The target is SsrA-binding protein from Pseudomonadota, which works with tmRNA to rescue stalled ribosomes. Its site spans strands rich in aromatic residues, along with neighbouring helices and loops that carry charged side chains.

Target sequence: MAIANNKKAFHDFFIEDRIEAGLVLEGWEVKAIRAARVQLKESYIYWKKDAFYLVGCHITALPTASTHIKPDAVRPRKLLLNQSEINKLIGKTERAGYTIVPLDLHFSRGKIKMEIGLAKGKKQHDKRQSMKEADWKREKQRLIKHTR

Starting minibinder: MDKEELREILEEFKEMLKEAEEAEAKGEEPLSKAEIAHLAQKYGIRVGRALGAEFYDEYQMEVHRAFFEALKTGDIKEAYKKIIETLERALEQ

The two are predicted to dock like this:
């Protein structure tokens, strides 16, 4: 069952592939998410060092949270992906023009998980279809051979 | 550090800054936050790989911070300017 959805992502993008990722969450974050005190709106995925991170996801601590914690509602959260998934995401993003977008938060076997999408903007996708990849390859090759 | 790749990336940011300045002068619509997020992902990977492990923590954090501010404000030109300065300093190593 979805806890939160990023409806804007489905409006703005064609989602061509989906991957389920874990999240590194603090105890107060788990409790807050179970109470649906989370917003995916305006959240992003960013690469840092050796992992993808969910950035800008707002999680609001429960009123009953311990006074010893210092909750940061928007701290970056590490996504848990295996290396094969990471390599695929890097390759698609770097070389194939995909954007990685958060799609939802949901429960899987009692744990909070995120679905992320490999996506292309609807305007970008239409432009690619109309522009033909052959024209792009020809222009690129002409620049290599004749630039000087 | 792969300086040849960093120089190529630097020139791409200079061209993007010029294009953004020209688009603003013509009254064209700025990049959306979705488009900024795409650039942040693409260039975050390319810059991080080009910097290598020795220089990663210093320079990559500056690039990330510049994009993160652009994602908050919608102002990509300031991010381009800061990233250009960061990459120029990295290339002096």
């Amino acid at each position: 069952m979805a806890i939160a959805n990023n409806k804007k992502a489905f409006h703005d993008f064609f989602i061509e592939d989906r991957i389920e990722a874990g999240l590194v969450l603090e105890g107060w974050e788990v409790k807050a998410i179970r109470a649906a005190r989370v917003q995916l709106k305006e959240s992003y995925i960013y690469w840092k060092k050796d992992a993808f991170y969910l950035v800008g996801c707002h999680i609001t601590a429960l009123p009953t949270a311990s006074t010893h914690i210092k909750p940061d509602a928007v701290r970056p959260r590490k996504l848990l992906l295996n290396q094969s998934e990471i390599n695929k995401l890097i390759g698609k993003t770097e070389r194939a023009g995909y954007t990685i977008v958060p799609l939802d938060l949901h429960f899987s076997r009692g744990k909070i998980k995120m679905e992320i999408g490999l996506a292309k903007g609807k305007k970008q996708h239409d432009k690619r279809q109309s522009m033909k990849e052959a024209d792009w390859k020809r222009e690129k090759q002409r620049l290599i051979k004749h630039t000087r | 550090m792969d300086k040849e790749e960093l120089r190529e990336i630097l020139e791409e940011f200079k061209e993007m800054l010029k294009e953004a300045e020209e688009a603003e002068a013509k009254g064209e619509e700025p990049l959306s936050k979705a488009e900024i997020a795409h650039l942040a992902q693409k260039y975050g990977i390319r810059v991080g790989r080009a910097l290598g492990a020795e220089f990663y923590d210093e320079y990559q954090m500056e690039v990330h911070r510049a994009f993160f501010e652009a994602l908050k404000t919608g102002d990509i030109k300031e991010a381009y300017k800061k990233i250009i300065e960061t990459l120029e300093r990295a290339l002096e190593q």

Every structure and outcome here is a prediction, with no affinity measurement behind it. Each variant is compared with the parent, the best design so far, and substitutions are always in the binder, which meets the target mainly through helices 2 and 3.

## Position 42

What happens with K to N at position 42, in helix 2?

Prediction: The variant ranks lower and is dropped. K42 only grazes target T93, whereas N42 hydrogen-bonds to the backbone of target E94, and binder F68 gains contact with target Y44. These gains leave the decline unexplained.

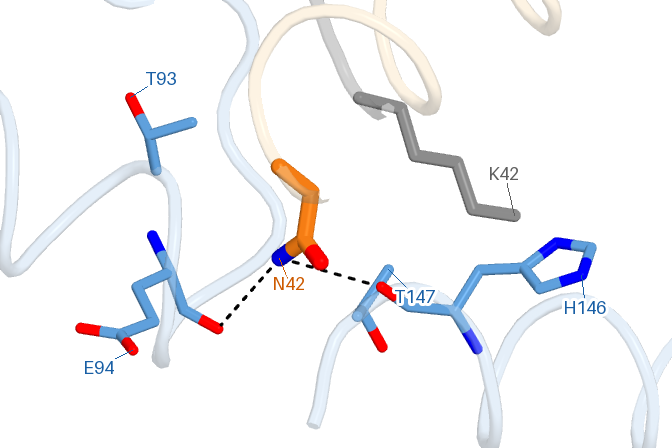
K (gray) to N (orange) at position 42, with target T93 and E94 in blue. Each close-up shows one of several predicted models, with close polar atoms joined by dashes; the description keeps to bonds found in a majority of the models.

## Positions 37, 41 and 57

What if we combine A to Y at position 37, Q to Y at position 41 and D to Q at position 57?

Prediction: It ranks far lower, so the parent stays. In helix 2, A37 rests against target Y44 and Q41 hydrogen-bonds to the backbone of target I45 and I100. In helix 3, D57 pairs with target K49. The variant cannot be placed reliably on the target. The tyrosines may crowd the interface, but no substitution is tested alone here.

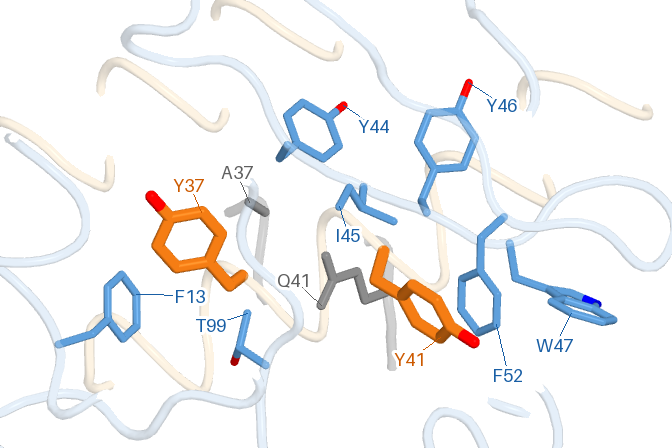
Q to Y at position 41 and A to Y at position 37, with target Y44, I45 and T99.

## Positions 33, 38 and 41

How does helix 2 take K to M at position 33, H to I at position 38 and Q to F at position 41?

Prediction: This variant ranks far lower and is discarded. K33 lightly touches target E42 and Y44, H38 hydrogen-bonds to target T99 and the Y98 backbone, and Q41 makes its backbone bonds. No dependable arrangement emerges for the variant, plausibly because nonpolar side chains cannot supply those bonds.

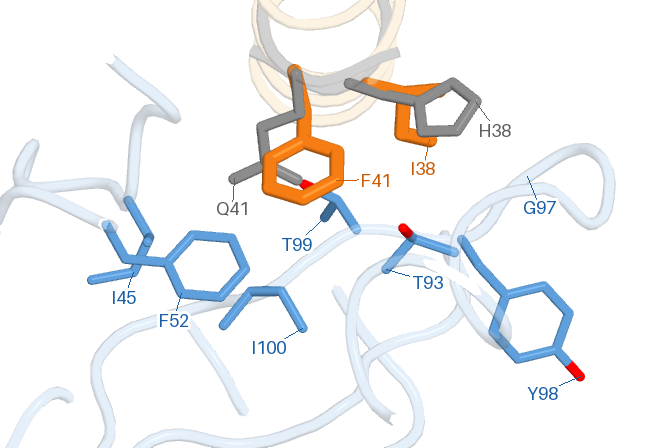
Q to F at position 41 and H to I at position 38, with target I45, Y98, T99 and I100.

## Position 60

What follows from Q to E at position 60, in helix 3?

Prediction: The variant ranks higher and becomes the parent. Q60 merely brushes target W47, while E60 lies against target Y46 and hydrogen-bonds to it. The binder shifts, and its F68 meets target Y44. A carboxylate is a good acceptor for a tyrosine hydroxyl, which may explain the gain.

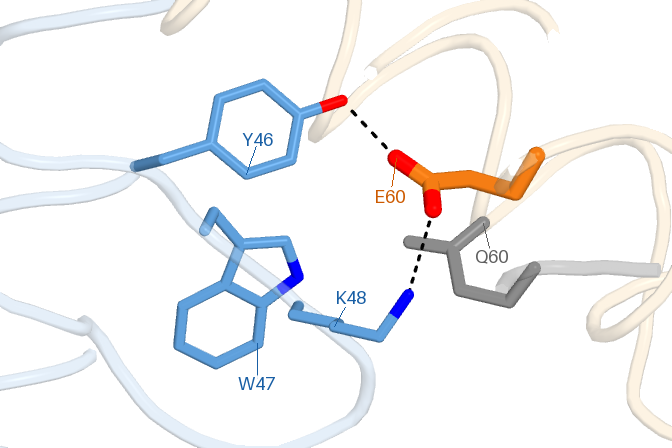
Q to E at position 60, with target Y46, W47 and K48.

## Position 41

What would you expect from Q to R at position 41?

Prediction: It ranks far lower, and Q41 stays. Glutamine fits against target I100 and bonds to the target backbone; with arginine, the binder has no reliable placement. Arginine also donates hydrogen bonds, so its length or charge probably suits this spot poorly.

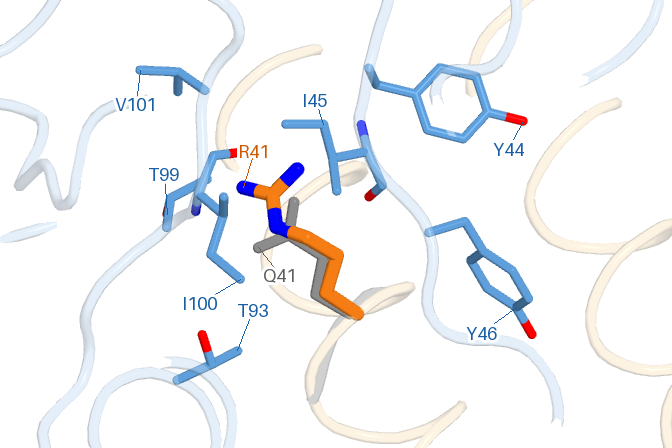
Q to R at position 41, overlaid on the parent's pose, with target I45 and I100.

## Position 68

How does F to I at position 68, in helix 3, fare?

Prediction: The variant ranks lower, so we keep F68. The ring contacts target Y44 and V55, whereas isoleucine meets target G56. The binder moves, and its H38 and Q41 lose their bonds to the backbone of target Y98 and I45, respectively, though Q41 gains one to Y98. The broad ring may help seat both helices.

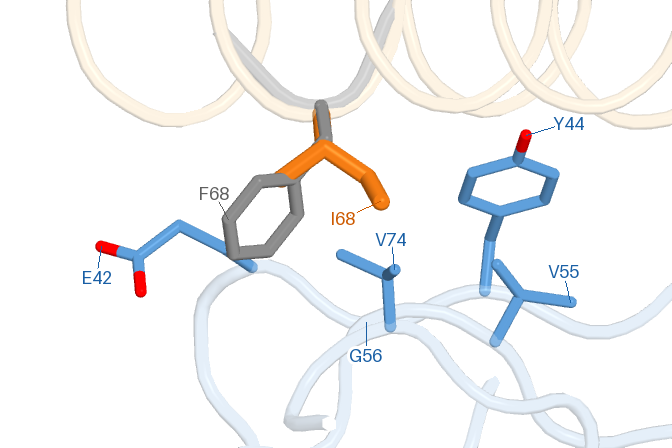
F to I at position 68, with the parent overlaid on the new pose, near target Y44, V55 and G56.

## Positions 58, 61 and 73

What comes of E to D at position 58, M to D at position 61 and T to K at position 73, all in helix 3?

Prediction: The combination ranks higher, and all three carry forward. In the parent, none of these positions holds a lasting target contact. Afterward, D61 forms a salt bridge with target K48 while the others remain unengaged. That bridge is a plausible contributor, but its effect is not isolated.

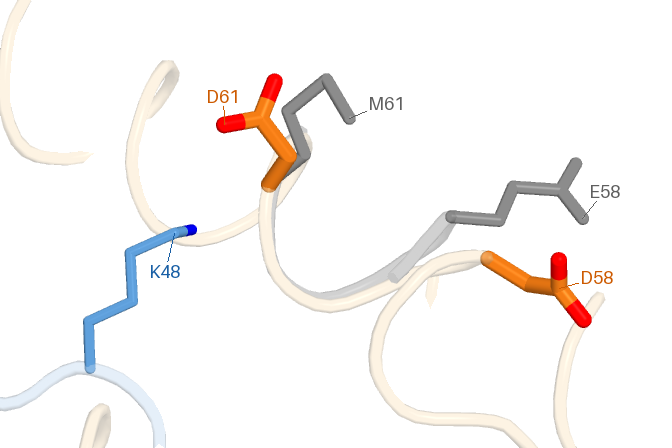
M to D at position 61 and E to D at position 58, with target K48.

## Position 33

Where does K to Y at position 33, in helix 2, leave us?

Prediction: It ranks lower, and lysine remains. In this parent, K33 forms a salt bridge with target E42. Tyrosine leans on E42 and hydrogen-bonds to the backbone of target E42 and S43, which apparently does not repay the lost charge pair.

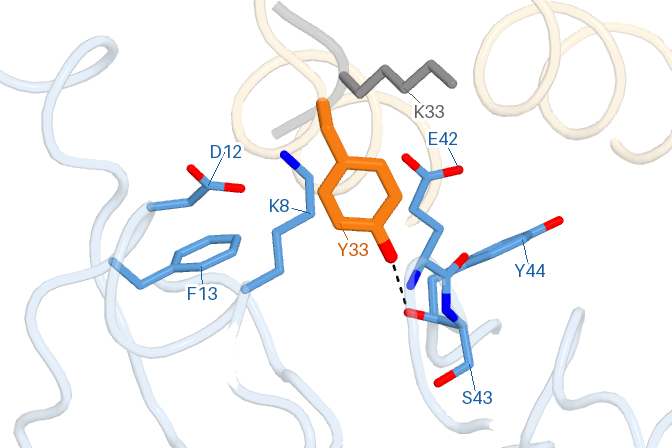
K to Y at position 33, with target E42, S43 and Y44.

## Position 30

What about P to G at position 30, in a loop?

Prediction: The variant ranks about level and is not adopted. P30 skims target K123, and G30 has no persistent contact, although binder E35 now touches target Q124. This peripheral position seems to tolerate a more flexible residue.

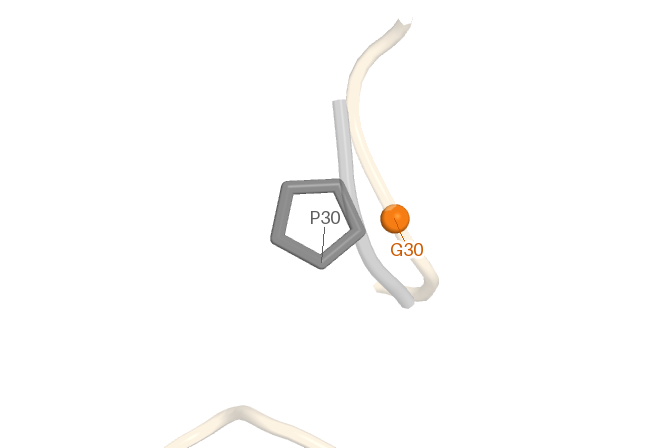
P to G at position 30, with no target residue near enough to draw.

## Position 42 again

How does T compare, with K to T at position 42?

Prediction: It ranks far lower, leaving the parent in place. K42 grazes target T93 and E94, and threonine grazes only T93. The binder shifts, loosening its E60 from target Y46 and its H64 from target Y44 and V55. Both threonine and asparagine favor helices less than lysine does, so K42 may matter through the shape of helix 2.

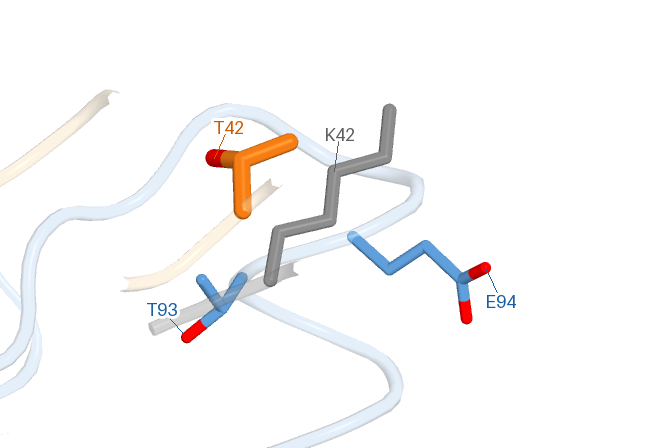
K to T at position 42, with target T93 and E94.

## Position 37

What does A to I at position 37 do in helix 2?

Prediction: This variant ranks higher and is the new parent. A37 by now scarcely reaches target T99, whereas I37 nestles against both target Y44 and T99. The larger hydrophobic side chain probably fills space that alanine leaves open.

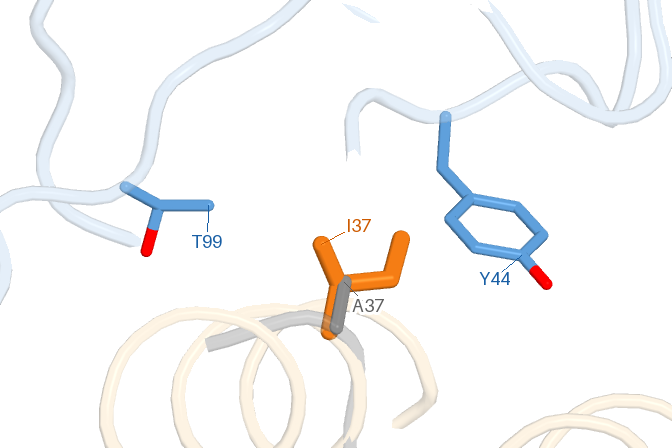
A to I at position 37, with target Y44 and T99.

## Position 46

How would you rank R to L at position 46, in helix 2?

Prediction: The ranking is essentially unchanged, and R46 stays. Both side chains lie against target E94. Leucine also reaches target R138, which gains salt bridges with binder E5 and E12. Why these additions bring no advantage is unclear from the contacts.

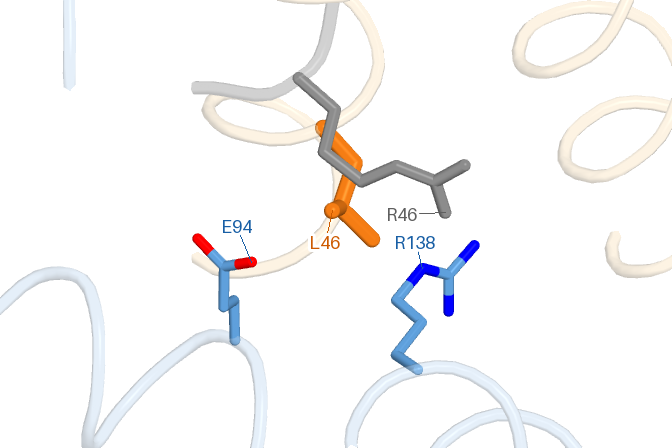
R to L at position 46, with target E94 and R138.

## Positions 38, 45 and 64

What if both helices change, with H to Y at position 38, I to V at position 45 and H to Y at position 64?

Prediction: The variant ranks far lower and is set aside. Y38 trades histidine's bonds to target Y98 and T99 for one to target D135. V45 keeps target W47 and meets E94, but loses I90 and T93. Y64 touches more residues yet lacks histidine's bond to target Y44. The binder also shifts, and any of these changes could contribute.

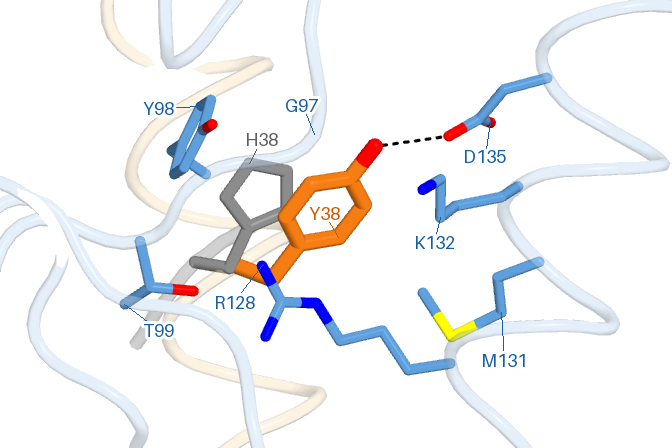
H to Y at position 38, with target Y98, T99, M131 and D135.

## Position 40

What results from A to Q at position 40, in helix 2?

Prediction: It ranks lower, so alanine is retained. Either residue contacts target Y46, but with glutamine the binder moves, its E60 loses Y46, and its Y56 loses target K48. The longer side chain may compete with E60 for room.

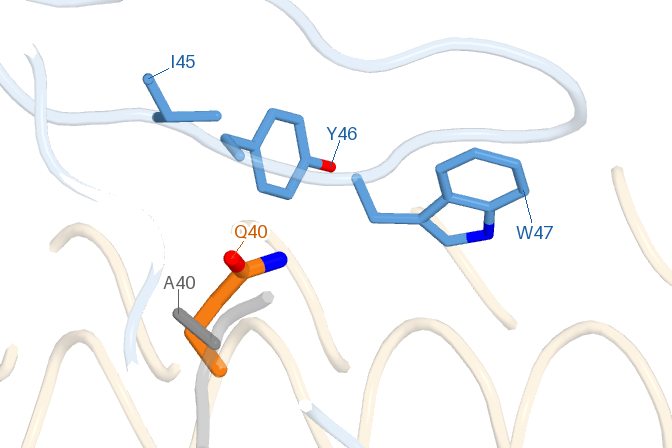
A to Q at position 40, with target I45, Y46 and W47.

## Positions 31, 44 and 60

How do L to I at position 31, G to N at position 44 and E to P at position 60 fare together?

Prediction: They rank far lower, and none is kept. Loop position 31 stays unengaged. In helix 2, N44 meets target Y46 and W47 more fully than glycine and bonds to the W47 backbone. P60, however, loses glutamate's bond to target Y46 and its salt bridge with target K48, and binder D61 also loses K48 as the pose changes. Proline may distort helix 3, though its share is not isolated.

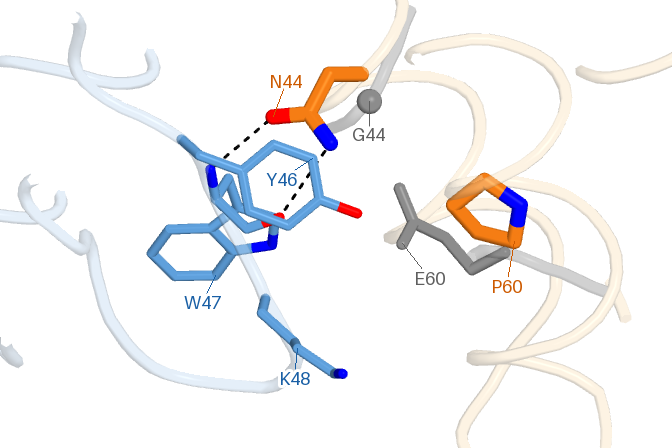
E to P at position 60 and G to N at position 44, with target Y46, W47 and K48.

## Positions 38, 56 and 64

What do you expect from H to R at position 38, Y to K at position 56 and H to F at position 64?

Prediction: The variant ranks lower, and the parent stands. R38 only brushes target Y98 and T99, where histidine makes hydrogen bonds. In helix 3, K56 loses tyrosine's bond to the target K49 backbone, and F64 keeps target Y46 and V55 but loses the bond to Y44. Together, the missing bonds may explain the shifted pose and the decline.

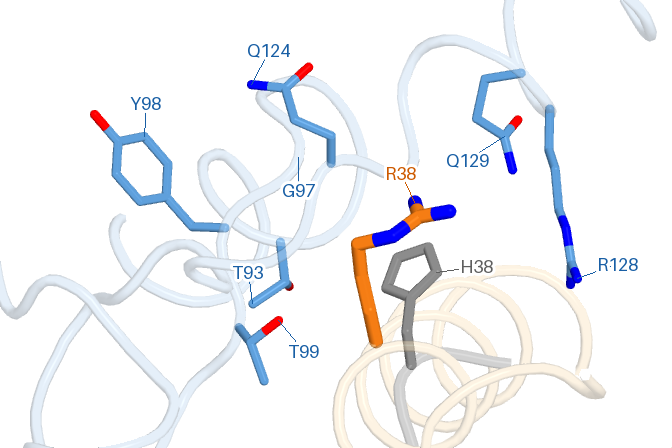
H to R at position 38, with target G97, Y98, T99 and Q129.

## Position 49

What happens with R to K at position 49, in helix 2?

Prediction: It ranks about the same, and R49 is kept. Both residues form a salt bridge with target E94. Lysine also sits near the like-charged target R95, and binder I45 gains contact with E94. Either positive side chain seems to serve.

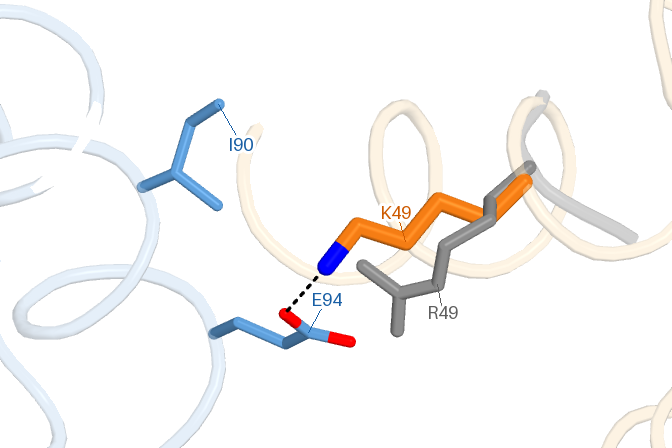
R to K at position 49, with target I90 and E94.

## What the predictions favor

The best design ranks far higher than the start and has a confidently predicted interface. It carries A to I at position 37, E to D at position 58, Q to E at position 60, M to D at position 61 and T to K at position 73.

Final sequence: MDKEELREILEEFKEMLKEAEEAEAKGEEPLSKAEIIHLAQKYGIRVGRALGAEFYDDYEDEVHRAFFEALKKGDIKEAYKKIIETLERALEQ

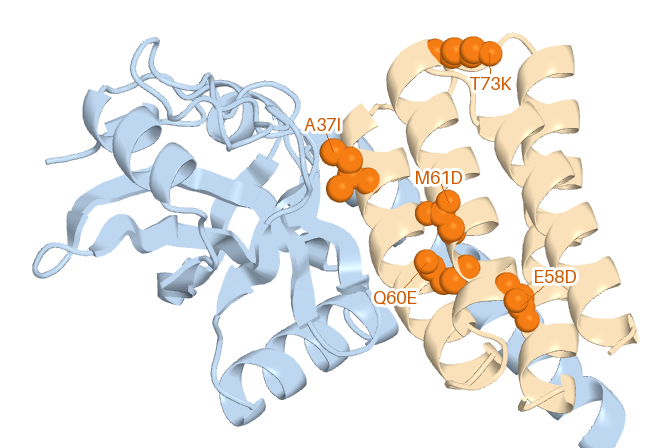
The final complex, with the target pale blue, the binder pale orange and the substituted side chains as orange spheres.

At the centre, the predictions favor polar side chains that fit the target's backbone: binder Q41 bonding to target I45 and I100, and binder H38 to target Y98 and the T99 side chain. Around them they favor hydrophobic contact, with binder I37, F68 and L71 against target Y44, and binder I45 among target W47, I90 and T93. Binder Y56 and H64 add ring contacts and hydrogen bonds, though they, like H38 and I45, are changed only in combinations.

Charges are best matched locally. The favored binder offers acidic D57, E60 and D61 to target K48 and K49, with E60 also bonding to target Y46. It offers K33 to target E42, and R or K at position 49 to target E94.

The predictions argue against bulky replacements for binder Q41, glutamine in place of the small A40, isoleucine in place of F68, and residues less suited to helices at position 42 and probably 60. New contacts alone do not assure stronger predicted binding, so favor substitutions that add to the interface while preserving its existing hydrogen bonds and salt bridges.